# Fitting a helical minibinder to the co-chaperone HscB

This site poses a mixed chemical problem: a binder has to cover aromatic and aliphatic side chains on a helical surface while accommodating the polar and charged groups among them. The target is the Fe-S protein assembly co-chaperone HscB from Phycisphaerales, and the binder is a 65-residue miniprotein. All structures and binding effects here are computed, not measured, and may be mistaken.

Target sequence: MQPNPFELLSVPMQFDVDAKALHRAFVQQSAANHPDRFLDPLDQADAADKSAAINKAYLILKNPFDRAAAMIALLADTPIADSKQLPAGLLMEMMEIREELEDAQASKNQAELHRLKQWANEQESQYLQTIAEALNEAATLPASDRSDLLNKATEQLNALRYIQRMLEEFGE

Starting binder: SSSSKSKKIPAVLEVHAELFGDFVDGLEEAAEEGDMSPEDLLAAAKSFFDANFASLREDLREVLQ

The two are predicted to dock like this:
């Protein structure tokens, strides 16, 4: 069972997050859970644990990739297995791009490295948009009807993570 | 060579510094809106700084191990 970061911060569960609202919720929840507000040592320990959880929840919701993963897990009717499925053809395409990155890095071809990194950034934006659309639609449906959309969002998130790992290898 | 630790320390510090900055932005906005008492703002700050410092120390311990 995972803590619900949207509940911890008392913000709506939706993919689109207003940064000012999130900062405000962060401060409000930190104030509400200060250990010094309680006399009982057990309640003080619970408040300290919740303060740490609030900081972690903020970091999850600030990051769109972690936010998407949290939404997928929360919207699922049953726990989603740790799927590594990728969109059809992505693995083949990524193998080709990885080879191009290796060749460009070995020959110190900065123009080609820039082009490939720009392509990867464009892919990230497209995957995030698809994830947002799938999750926003899934949130409007009964839990029993969300499966196809959540599987799609998971597939897209896996592709996004693959691209991010590739960029880290070649794009400091 | 052993550059892995020297790169991880700045990365840990950057995450916690960013978290600190975001929290300060929230404090300023709450103070400007006036819907939290000064006592509540101080409690929020203490709660955040205590938790953030404990987390920073733990993250650094793992990097330095």

At the start, the binder's first helix lays Leu19, Phe23 and Leu27 over a patch that includes target Phe26, Val27, Tyr58 and Leu59. Its second helix runs past target Ser30 and His34, while acidic binder residues pair with target Arg24, Arg37 and Lys62. Each variant makes one substitution in the baseline, the best binder so far, and is judged against it.

## Glutamate in place of Asp40

Asp40, in the binder's second helix, forms a salt bridge with target Arg37. Lengthening it to glutamate leaves the modelled interface about as good as before, so aspartate stays. Glu40 loses the bridge and only grazes target Ala31, but binder Lys46 now pairs with target Asp36. One ion pair may compensate for the other.

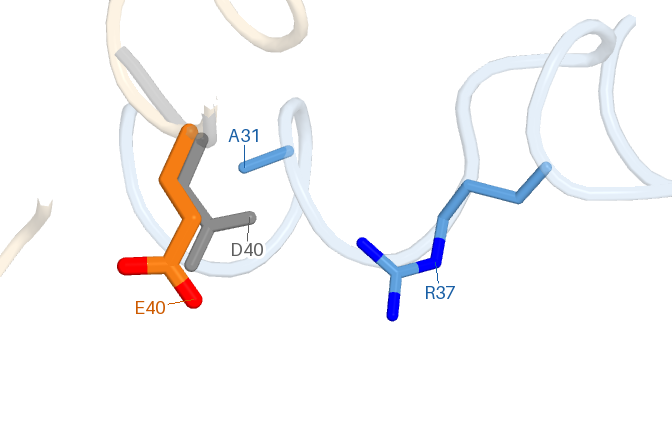
Glutamate (orange) in place of Asp40 (gray), with target Ala31 and Arg37 in blue. The close-ups each come from a single predicted structure, whose polar contacts are dashed; a bond that most other predictions lack is treated as absent in the text.

## Tyrosine in place of Phe23

Phe23, in the first helix, rests against target Phe26, Val27 and Ser30. Tyrosine adds just a hydroxyl, yet is predicted to destabilize the complex severely and is dropped. The variant cannot be placed reliably, so its contacts are unknown. Burying a hydroxyl without room or a hydrogen-bond partner is one plausible cause.

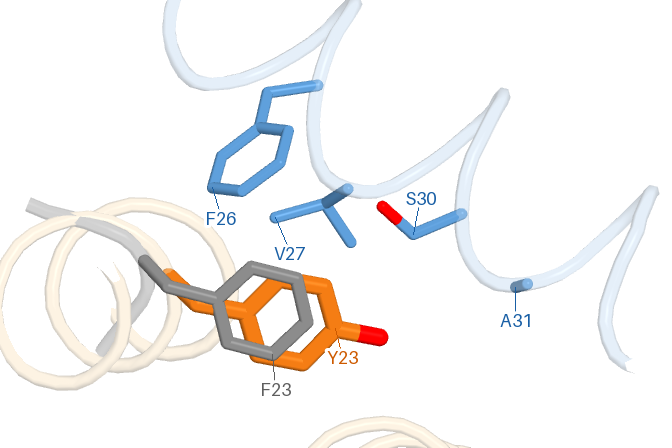
Tyrosine in place of Phe23, with target Phe26, Val27, Ser30 and Ala31.

## Serine in place of Phe48

From the second helix, Phe48 contacts target Phe26 and Asn55. Shrinking it to serine makes little difference to predicted stability, and the baseline stands. Ser48 hydrogen-bonds to target Asn55 through both backbone and side chain, which may offset the lost aromatic packing.

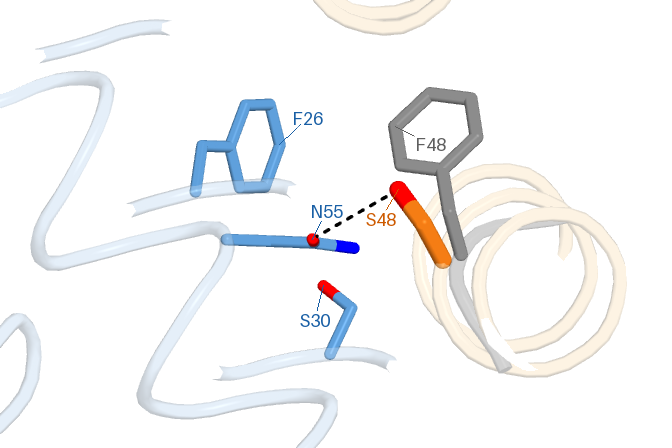
Serine in place of Phe48, with target Phe26, Ser30 and Asn55.

## Leucine in place of Ala30

Ala30, in the first helix, just reaches target Arg24 and Val27. With leucine, the modelled interface neither improves nor deteriorates appreciably, so alanine remains. Leu30 does settle against target Arg24, Val27 and Gln28, and binder Glu29 also meets that arginine. Added contact, it seems, need not bring added benefit.

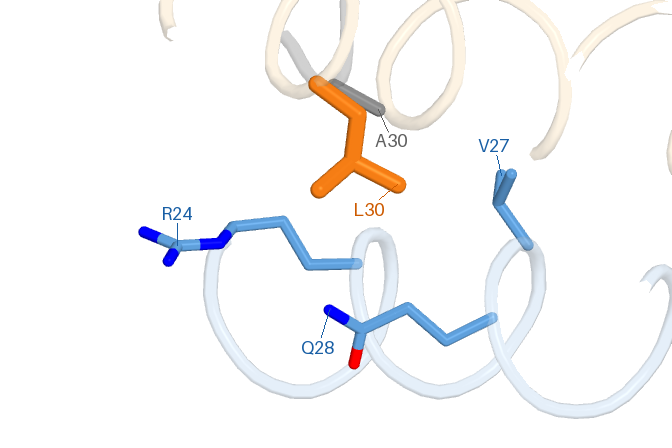
Leucine in place of Ala30, with target Arg24, Val27 and Gln28.

## Phenylalanine in place of Asn52

Asn52, in the second helix, brushes target Asn55. Phenylalanine here is predicted to stabilize the complex greatly, and this variant becomes the baseline. The ring also makes only glancing contact with that asparagine, so contacts do not explain the gain. Asparagine is a relatively poor helix former, and replacing it may steady the binder's own structure.

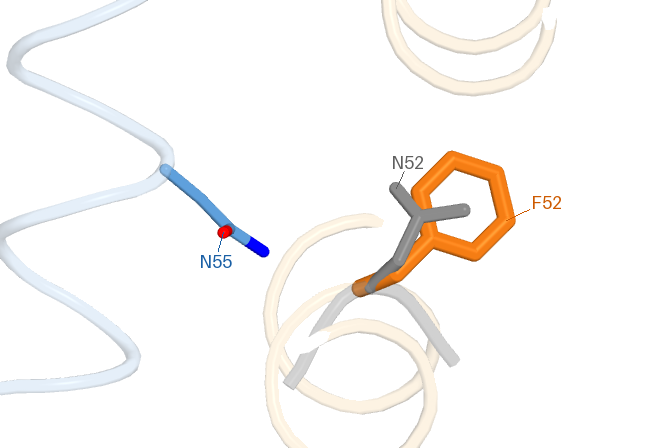
Phenylalanine in place of Asn52, with target Asn55.

## Glutamine in place of Glu58

Farther along the second helix, Glu58 has no lasting contact with HscB. Neutralizing it to glutamine leaves predicted stability essentially level, and the substitution is not kept. Gln58 is also clear of the target, suggesting that this charge matters little.

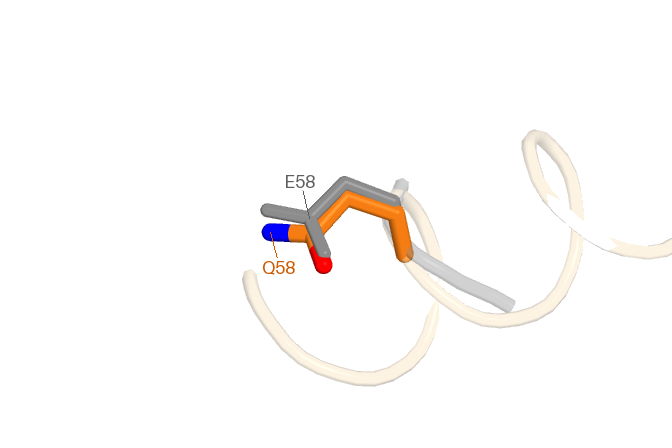
Glutamine in place of Glu58, with no target residue near enough to show.

## Methionine in place of Ala51

In the baseline, binder Ala51 sits on the second helix against target Ser51 and Ala52. The modelled interface deteriorates with methionine, so alanine is retained. Met51 touches the same partners, while binder Leu19 gains contact with target Asn55 and binder Ala43 loses target His34. The longer side chain probably nudges the helix out of position.

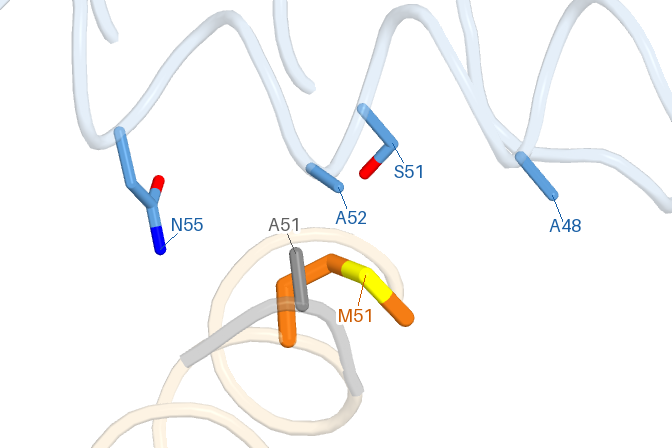
Methionine in place of binder Ala51, with target Ala48, Ser51, Ala52 and Asn55.

## Phenylalanine in place of Ala43

Ala43, in the second helix, touches target His34. With phenylalanine the modelled interface improves, and Phe43 joins Phe52 in the baseline. The ring spans target His34, Asp36 and Arg37, although binder Ser47 loses its hydrogen bond to target Ser51 and binder Ala51 parts from target Ala52. Aromatic rings pack well against histidine and arginine, and the broader coverage likely outweighs those losses.

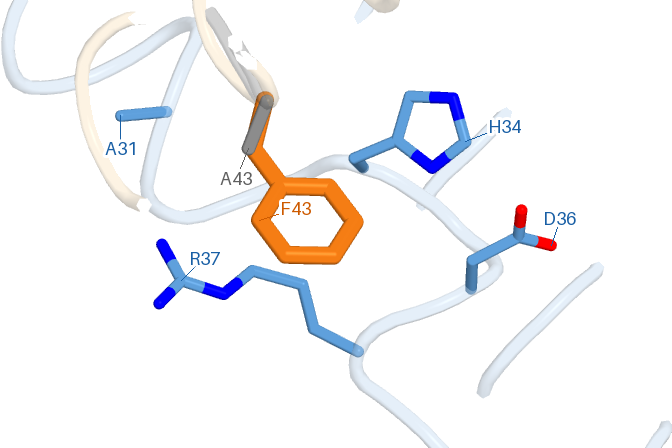
Phenylalanine in place of Ala43, with target Ala31, His34, Asp36 and Arg37.

## Leucine in place of Phe20

Phe20 lies in the first helix without persistently touching the target. Leucine is predicted to be roughly neutral and is not adopted. It makes no regular target contact either, and may be hydrophobic enough to fill the ring's role within the binder.

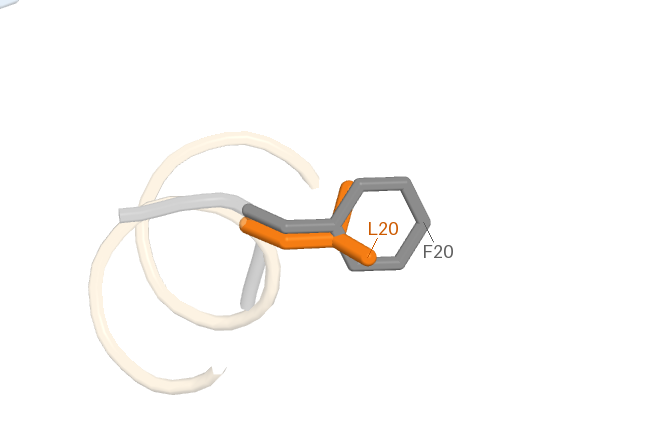
Leucine in place of Phe20, with no target residue in drawing range.

## Threonine in place of Val63

Val63 sits near the end of the second helix, outside the interface. Predicted stability hardly moves with threonine, so valine stays. Thr63 is similar in shape and also misses the target, which probably makes its hydroxyl easy to tolerate.

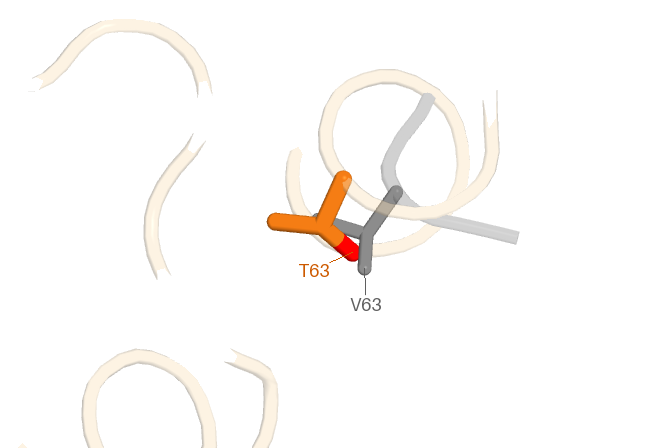
Threonine in place of Val63, with no target residue close enough to draw.

## Lysine in place of Ala11

Early in the first helix, Ala11 has no consistent target partner. The modelled interface is much the same with lysine, and the baseline is unchanged. Lys11 finds no partner either, so its charge presumably faces solvent.

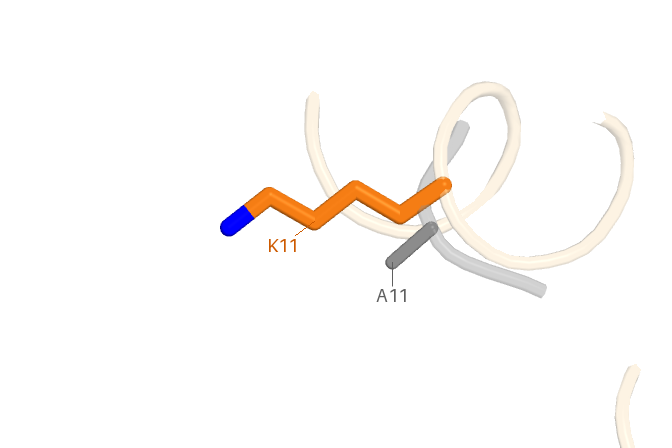
Lysine in place of Ala11, with no target residue near enough to appear.

## Proline in place of Phe52

The baseline's Phe52 only skims target Asn55. Proline is predicted to destabilize the complex sharply, so phenylalanine is kept. Pro52 has no lasting target contact, binder Val15 loses target Leu59, and binder Ala44 loses target Val27 and Ser30. Contacts appear elsewhere, including a hydrogen bond from binder Asp50 to target His34.

Proline lacks the backbone NH that a helix needs, so the rearrangement suggests a distorted second helix. Helix preference would fit all three residues tried here: phenylalanine first, asparagine next and proline last.

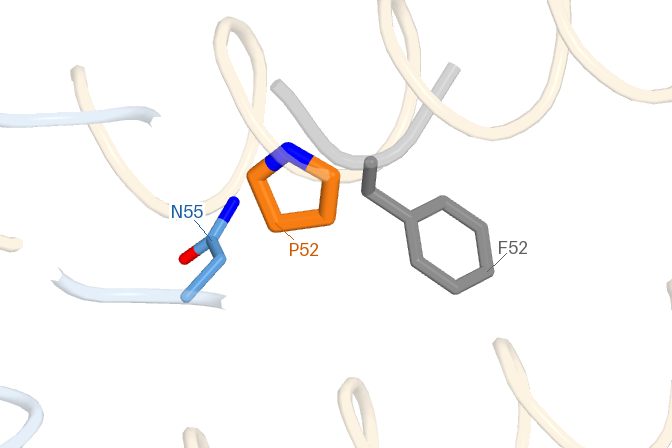
Proline in place of Phe52, with target Asn55.

## Glutamate in place of Ser4

Ser4 belongs to the binder's N-terminal loop and does not engage HscB. Glutamate has no clear effect on predicted stability and is left out. Glu4 forms no steady contact, probably lying too far from the site's basic residues.

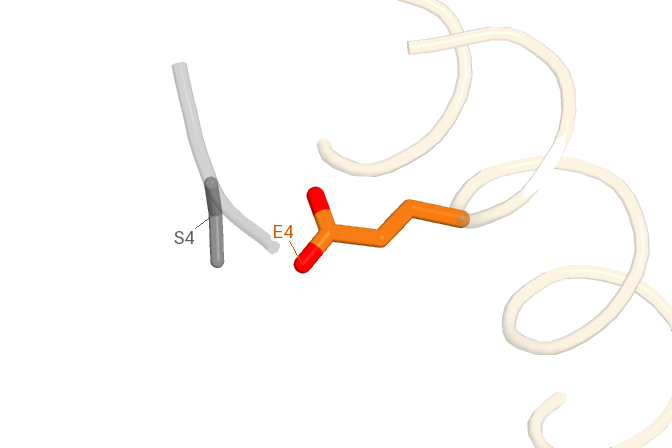
Glutamate in place of Ser4, with the old binder overlaid on the new pose and no target residue in range.

## Tyrosine in place of Leu19

Leu19, in the first helix, nestles among target Phe26, Asn55, Tyr58 and Leu59. With tyrosine the modelled interface deteriorates badly, and leucine stays. Tyr19 hydrogen-bonds to the asparagine and still packs against the others, while binder Asp25 and Asp50 gain contacts with target His23 and His34, respectively. However, binder Val15 loses target Leu59, binder Ala44 loses target Ser30, and the salt bridge from binder Asp35 to target Arg24 breaks. The bulkier ring seems to fit only by shifting the binder.

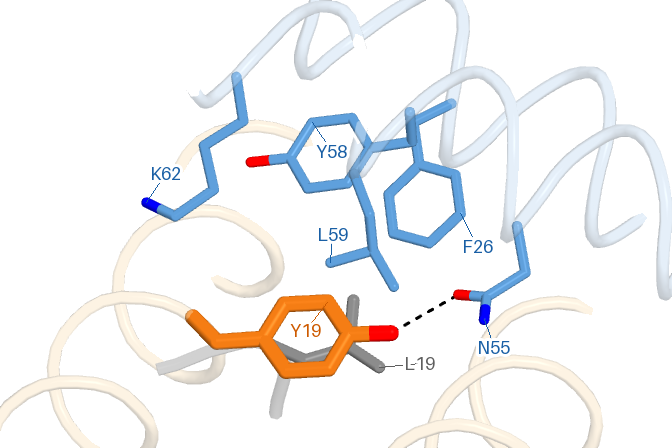
Tyrosine in place of Leu19, with target Phe26, Asn55, Tyr58, Leu59 and Lys62.

## Alanine in place of Ser3

Ser3, in the N-terminal loop, makes no sustained target contact. The alanine variant is predicted to be about as stable as the baseline and does not replace it. Ala3 is equally unengaged, so the hydroxyl appears dispensable.

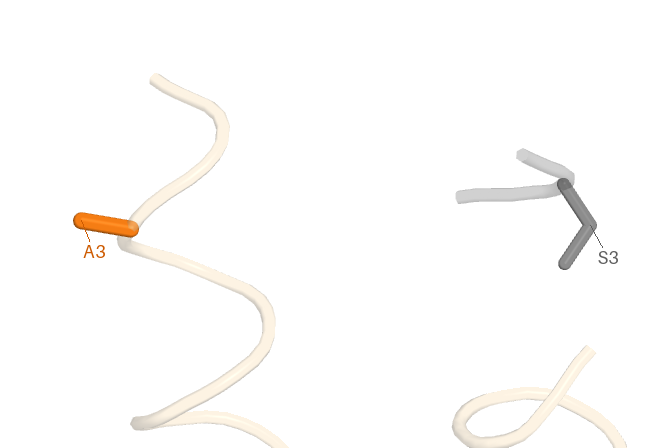
Alanine in place of Ser3, with the old binder superimposed on the new pose and no target residue in range.

## Isoleucine in place of Val15

Val15, in the first helix, leans on target Leu59. The modelled interface holds steady with isoleucine, and valine is retained. Ile15 meets the same leucine, suggesting that the extra carbon fits but covers little of value.

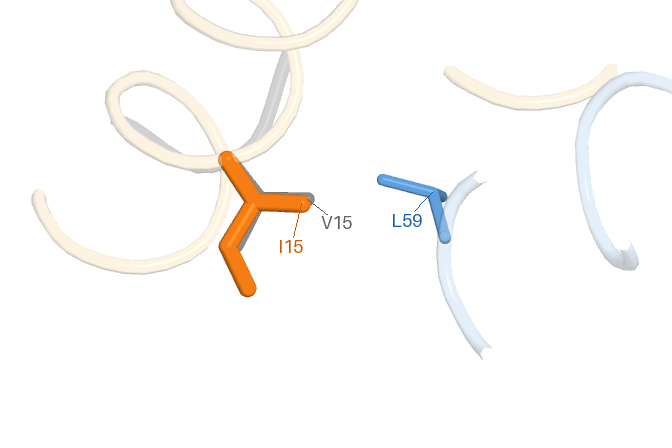
Isoleucine in place of Val15, with target Leu59.

## The resulting design

The best design carries phenylalanine in place of both Ala43 and Asn52. Together, these substitutions are predicted to stabilize the complex greatly relative to the start, and the interface is modelled with confidence.

Final binder: SSSSKSKKIPAVLEVHAELFGDFVDGLEEAAEEGDMSPEDLLFAAKSFFDAFFASLREDLREVLQ

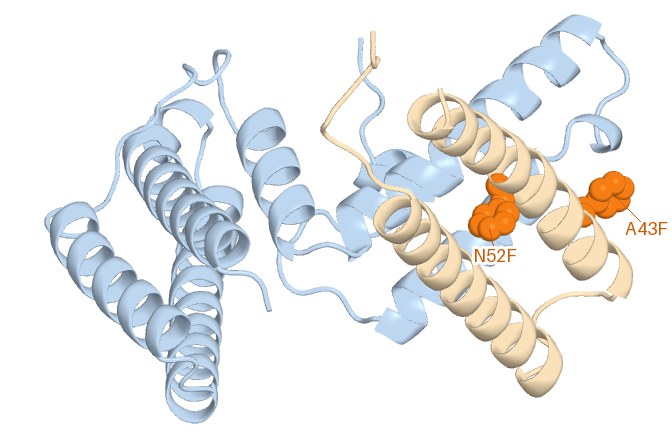
The whole final complex, with the target pale blue, the binder pale orange and the side chains that differ from the start as orange spheres.

## What this target wants from a binder

The predictions favor a closely fitted nonpolar center, with binder Leu19 and Phe23 covering the patch formed by target Phe26, Val27, Tyr58 and Leu59. Tyrosine is strongly disfavored at both positions. Nearby there is more latitude: binder position 15 accepts valine or isoleucine, and position 48 phenylalanine or serine.

On the second helix, the models prefer an aromatic ring at 43 against target His34, Asp36 and Arg37, and small alanine over methionine at 51. At 52 they favor phenylalanine, possibly for the binder's own structure, and proline should be avoided.

Around this center, the final model pairs binder Glu18 and Asp22 with target Lys62, binder Glu33 and Asp35 with target Arg24, binder Asp40 with target Arg37, and binder Lys46 with target Asp36. A mostly acidic rim therefore looks suitable, though only position 40 among these is tested. Substitutions that stay clear of the target bring no predicted benefit.